User: How does this nanobody sit on its target, ATP synthase subunit delta from Lentisphaera?

Target: MLTSKAAKRYAKAFFSLAQDKGKLDEVRADFNALAELAAQSEELTTFLSSPLVAQDKRLELLKSLFEGKIGATAMSFVTFLNQKDRTPVLAEVCEYFEVFCNEAANVQLVTITSAQELSETQVKAIEVKLEAKLNKTIKASTELDASLLGGFKIAIGDQVIDHSITAQLNSLKQSIVNA

Starting design: QVQLQESGGGLVQAGGSLRLSCAASGGTSSLRALAWFRQAPGKAREFAAGIRRGDGITDYEDSVKGRFTISRDNAKNTMYLQMNSLKPEDTAVYYCAASTSGLLDAEYFTQFKQYWGKGTQVTVSS

Model: All structures and outcomes here are computed, not measured. Numbering is sequential along each chain, not an antibody scheme.

CDR3 makes most contacts. Its Leu103, Tyr108 and Phe112 cover a target helix bearing Glu92, Glu95, Tyr96 and Val99. Binder Arg32, Arg52, Glu107 and Lys113 form salt bridges with target Glu95, Glu92, Lys8 and Glu143, respectively.

User: What does Gly102→Leu + Tyr115→Trp do in CDR3?

Model: This mutant ranks better and becomes the working design. Leu102 keeps glycine's backbone hydrogen bond to target Glu95 and adds packing against Ala91, Glu92 and Glu95. Trp115 still rests on target Glu143, without tyrosine's hydrogen bond. The added packing may help, but neither mutation is tested alone.

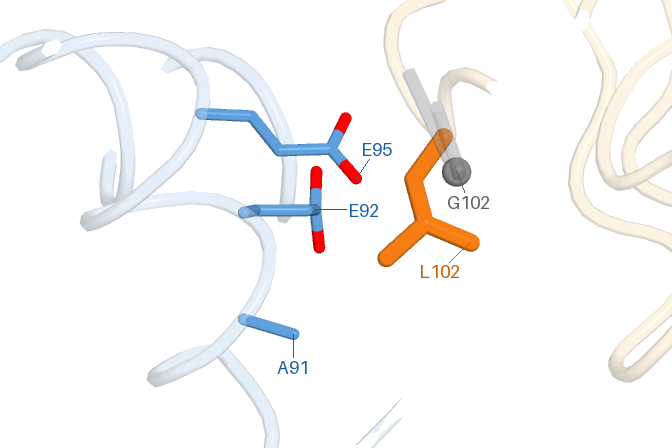
Gly102→Leu beside target Ala91, Glu92 and Glu95, with the old side chain gray, the new orange and target residues blue. In every panel, a dashed line is a polar contact in that particular model; only those that persist from model to model count as bonds in the text.

User: And Thr110→Ser + Gln114→Thr, also in CDR3?

Model: It ranks about the same, so neither is kept. Ser110 adds hydrogen bonds to the target backbone at Gly157 and Asp158, while position 114 loses its bond to Gly157. These changes may offset each other.

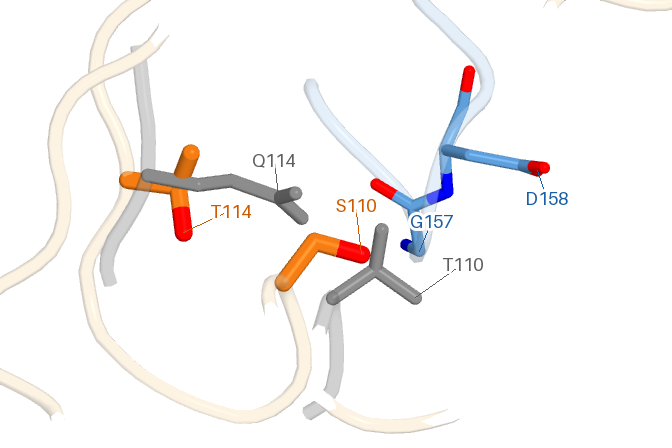
Thr110→Ser + Gln114→Thr near target Gly157 and Asp158.

User: What about Arg32→Lys in CDR1, with Ser101→Gly + Trp115→Tyr?

Model: The ranking holds level, and the working design stays. Lys32 keeps contact with target Ala39 and forms a salt bridge to Glu95. Gly101, in CDR3, gives up serine's hydrogen bond to that glutamate, while Tyr115 regains one to target Glu143.

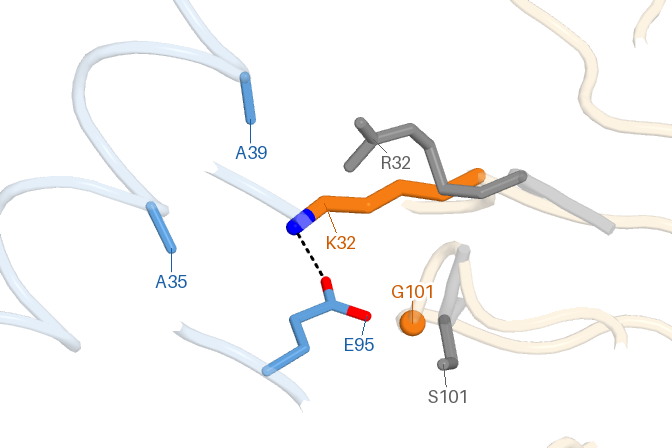
Arg32→Lys + Ser101→Gly near target Ala35, Ala39 and Glu95.

User: How does Leu103→Val + Thr110→Glu + Gln111→Lys fare in CDR3?

Model: It ranks far worse, with no reliable pose to inspect. Shorter valine may not reach across target Glu92, Glu95 and Tyr96 as leucine does. The other mutations put charges where the binder touched target Gly157 and Val99, and Glu110 might repel nearby Asp158.

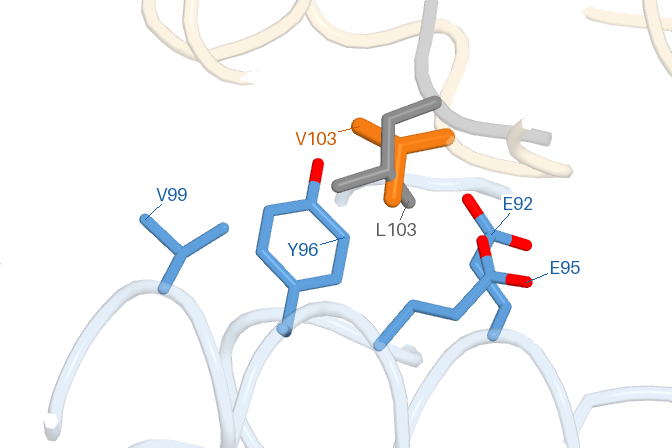
Leu103→Val with target Glu92, Glu95, Tyr96 and Val99.

User: What happens with Tyr108→Trp + Thr110→Ser + Trp115→Tyr?

Model: The mutant ranks worse and is dropped. Trp108 retains tyrosine's contacts with target Lys8, Tyr96 and Val99 and extends to Phe100 and Glu103. Ser110 still touches target Gly157, and Tyr115 hydrogen-bonds to Glu143. These broader contacts do not explain the decline.

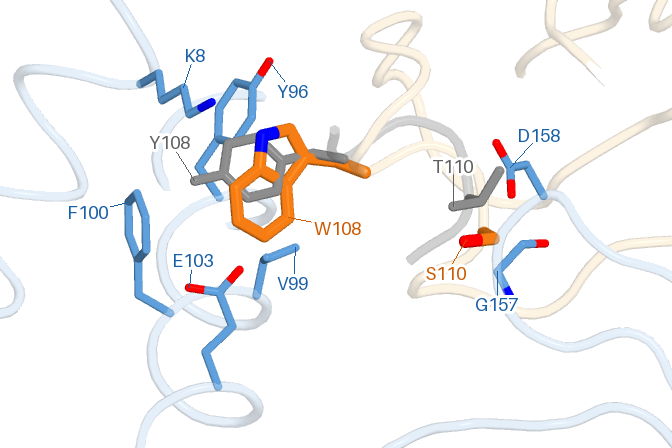
Tyr108→Trp + Thr110→Ser near target Lys8, Tyr96, Val99, Phe100 and Gly157.

User: And Leu102→Ala + Phe112→Ile in CDR3?

Model: This pair ranks far worse, and its placement is uncertain. Leu102 lay against target Ala91, Glu92 and Glu95, and Phe112 against Glu95 and Val99. Shrinking both plausibly removes too much nonpolar surface from that helix.

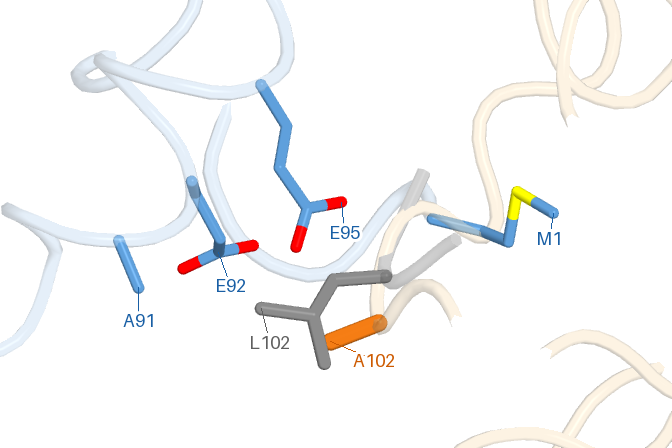
Leu102→Ala with target Ala91, Glu92 and Glu95.

User: What about Leu102→Phe + Asp105→Glu + Lys113→Arg in the same loop?

Model: It ranks far worse than the working design. Phe102 leaves target Glu92 and reaches Ala38 and Ala39. Glu105 keeps the hydrogen bond to target Tyr96 but loses the packing. Arg113 retains only the Glu143 salt bridge, and the binder's framework Trp116 loses target Asp158 and Val160. The larger side chains may unseat the loop.

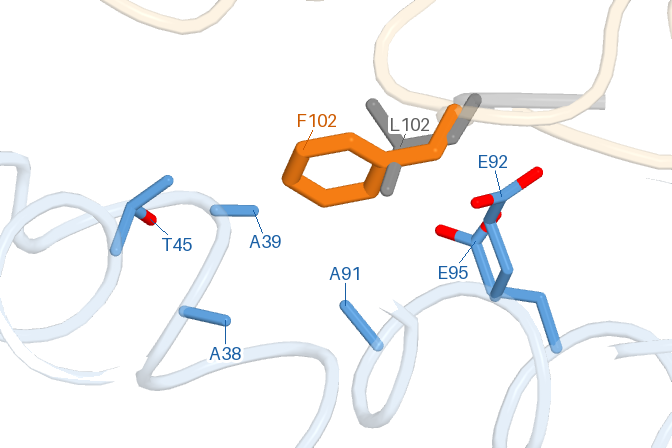
Leu102→Phe among target Ala38, Ala39, Ala91, Glu92 and Glu95.

User: How does Asp59→Trp in CDR2 do with Tyr108→Pro?

Model: The combination ranks far worse and has no dependable pose. Asp59 only grazed target Met1, whereas Tyr108 covered Lys8, Tyr96 and Val99. Proline removes that aromatic ring and constrains the backbone, making it the likelier cause, though the bulky tryptophan could contribute.

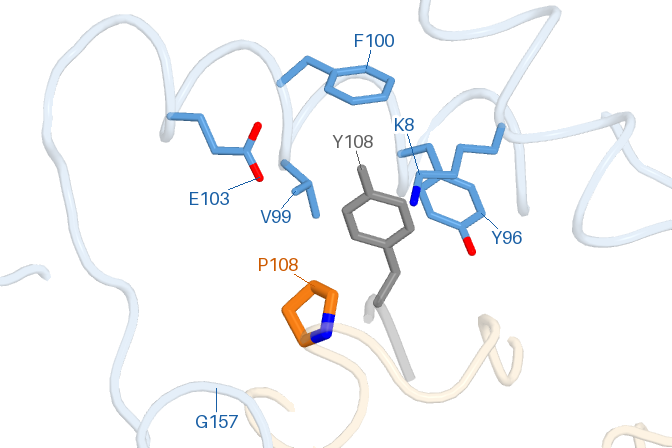
Tyr108→Pro near target Lys8, Tyr96 and Val99.

User: What comes of Ser101→Gly + Thr110→Ser + Gln111→Gly?

Model: It ranks better, and all three enter the working design. Gly101 loses the hydrogen bond to target Glu95, Ser110 stays against Gly157, and Gly111 largely relinquishes Val99. Meanwhile, binder Tyr108 gains target Phe100 and Glu103. Smaller residues may let the loop settle more closely, though no single mutation can be credited.

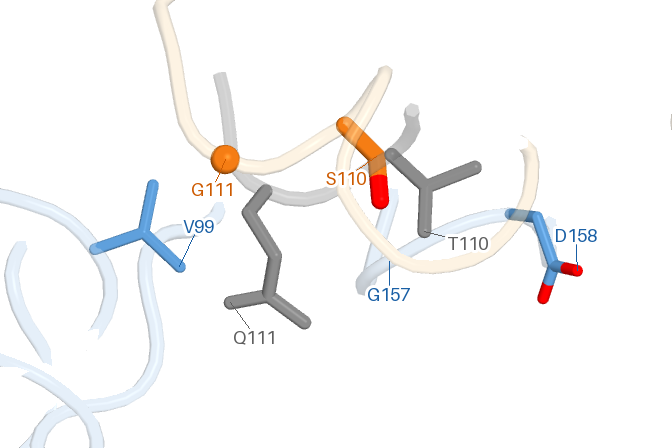
Thr110→Ser + Gln111→Gly near target Val99, Gly157 and Asp158.

User: And Gly101→Ser + Ser110→Thr + Trp115→Tyr?

Model: These reversions rank worse and are discarded. Ser101 and Tyr115 restore hydrogen bonds to target Glu95 and Glu143, and Thr110 touches Asp158 as well as Gly157. The contacts leave the drop unexplained, but it suggests that Gly111 is not the only useful change so far.

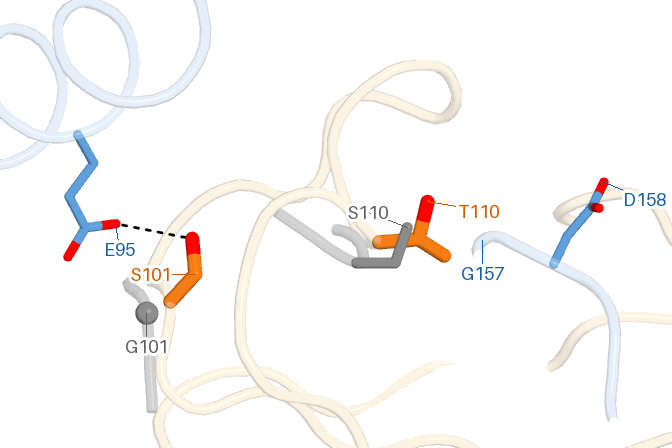
Gly101→Ser + Ser110→Thr near target Glu95, Gly157 and Asp158.

User: What does Arg32→Leu + Leu102→Tyr do?

Model: That mutant ranks far worse. Leu32 still touches target Ala39 but forfeits salt bridges to Glu36 and Glu95. Tyr102 reaches Ala39 and hydrogen-bonds to the Ala38 backbone, while binder Tyr108 loses target Phe100. Both aromatics at 102 stretch toward the same alanines in poorly ranked mutants, hinting that a ring fits badly.

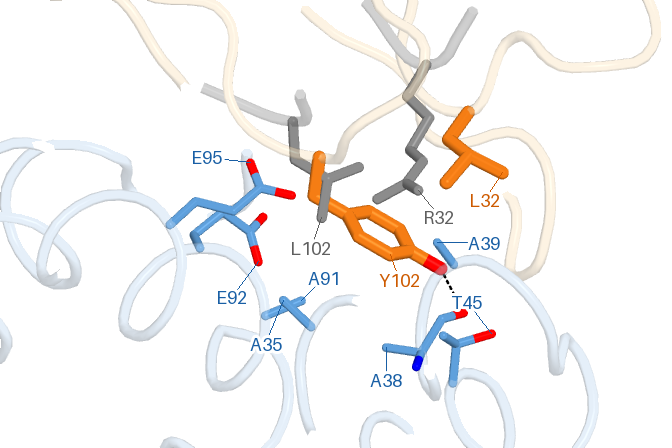
Arg32→Leu + Leu102→Tyr near target Ala38, Ala39, Ala91 and Glu95.

User: How about Arg32→Thr + Tyr108→Leu + Gly111→Ser?

Model: It ranks far worse, with no trustworthy pose. Thr32 cannot form arginine's salt bridges, and Ser111 adds a side chain near target Val99 and Leu109. Leu108 lacks the ring that spanned target Lys8, Tyr96, Val99 and Phe100, and the hydroxyl that bonded to Glu103. That loss is a plausible cause, but it is not isolated.

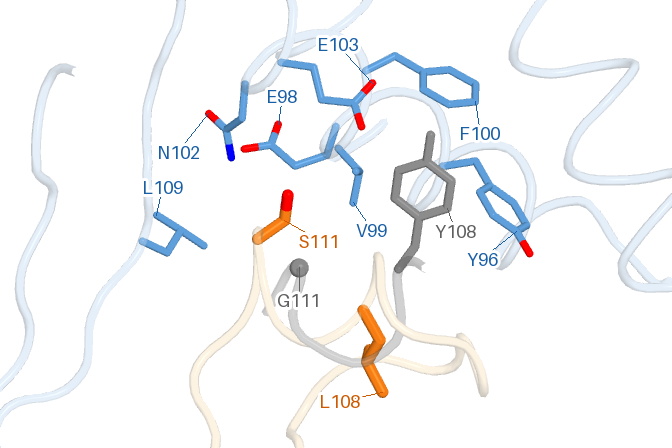
Tyr108→Leu + Gly111→Ser, laid onto the earlier design's pose, near target Tyr96, Val99, Phe100, Glu103 and Leu109.

User: And Gln114→Thr by itself?

Model: Alone, it ranks better and joins the working design. Threonine gives up the hydrogen bond to the target's Gly157 backbone and only brushes target Thr111, so contacts do not explain the gain. Its earlier pairing with Ser110 made no difference, so the benefit may depend on the surrounding loop.

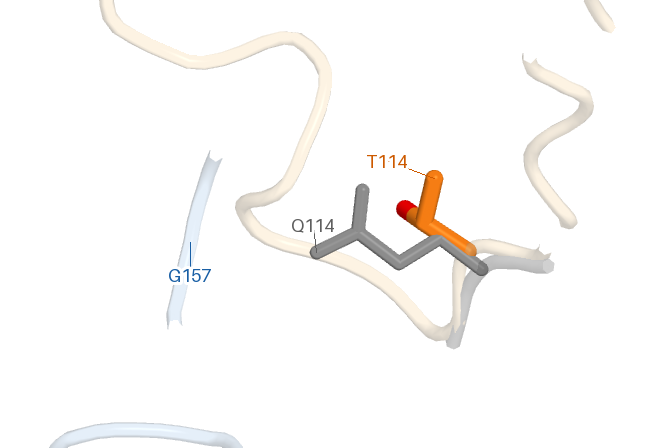
Gln114→Thr near target Gly157.

User: What about Lys113→Thr?

Model: This mutation ranks worse and is not kept. Lysine lies along target Glu143 and forms a salt bridge with it, whereas threonine scarcely reaches target Thr111 and Ser141. A long, positive side chain appears to suit this strand.

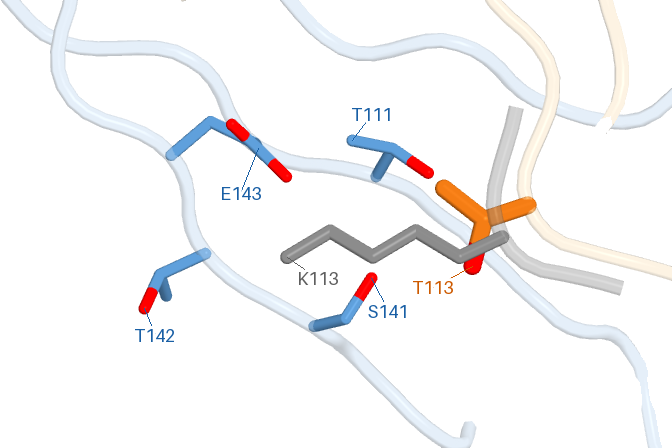
Lys113→Thr near target Thr111, Ser141, Thr142 and Glu143.

User: And Arg32→Ser + Asp59→Arg?

Model: The mutant ranks about the same, leaving the working design unchanged. Ser32 loses target Ala39 and the Glu95 salt bridge, and Arg59 makes no lasting contact. Arg32 therefore seems dispensable here, which points toward the CDR3 mutations in the earlier declines involving it.

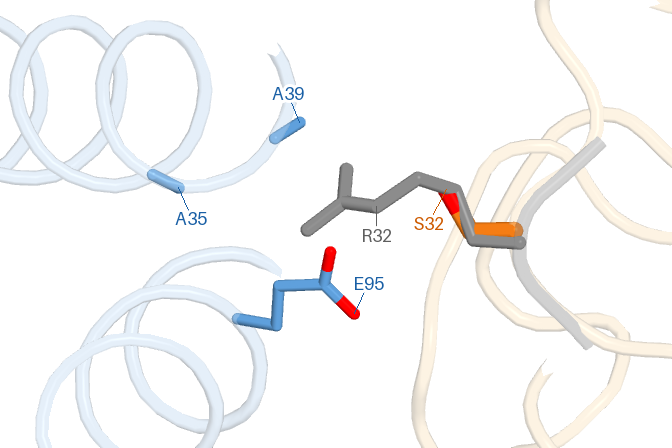
Arg32→Ser near target Ala35, Ala39 and Glu95.

User: Which design comes out best, and what does this target want?

Model: The best carries Ser101→Gly + Gly102→Leu + Thr110→Ser + Gln111→Gly + Gln114→Thr + Tyr115→Trp. It ranks far better than the start, with a confidently predicted interface.

Final design: QVQLQESGGGLVQAGGSLRLSCAASGGTSSLRALAWFRQAPGKAREFAAGIRRGDGITDYEDSVKGRFTISRDNAKNTMYLQMNSLKPEDTAVYYCAASTGLLLDAEYFSGFKTWWGKGTQVTVSS

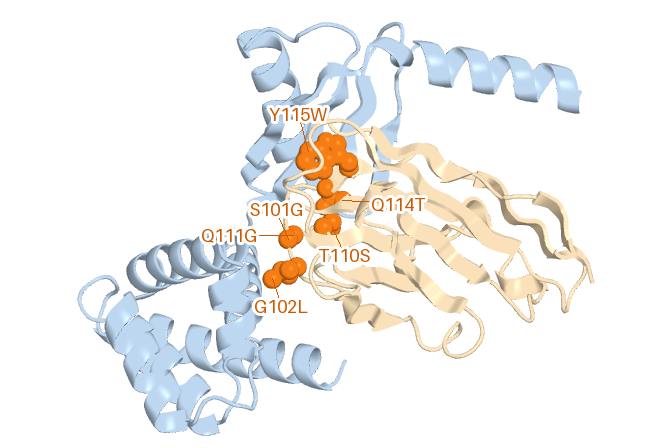
The whole final complex, with the target pale blue, the binder pale orange and side chains that differ from the start as orange spheres.

The predictions favor a CDR3 that covers the target helix from Ala91 to Glu103, with leucines at binder positions 102 and 103, tyrosine at 108 and phenylalanine at 112. Small residues at 101, 110 and 111 work as a group, alongside Thr114 and Trp115.

Around that core, the favored design pairs charges: binder Lys113 with target Glu143, Arg52 with Glu92, and Asp105 and Glu107 with Lys8. Only Lys113 is tested alone. The binder's framework Phe37, Arg45 and Trp116 rest against the target's Asp158–Val160 stretch.

The predictions disfavor removing the charge at 113. With less certainty, because the mutations come in groups, they also disfavor aromatics at 102, replacing Tyr108, shrinking the other core residues and adding charges at 110 and 111. Extra hydrogen bonds or broader contacts do not by themselves signal stronger predicted binding.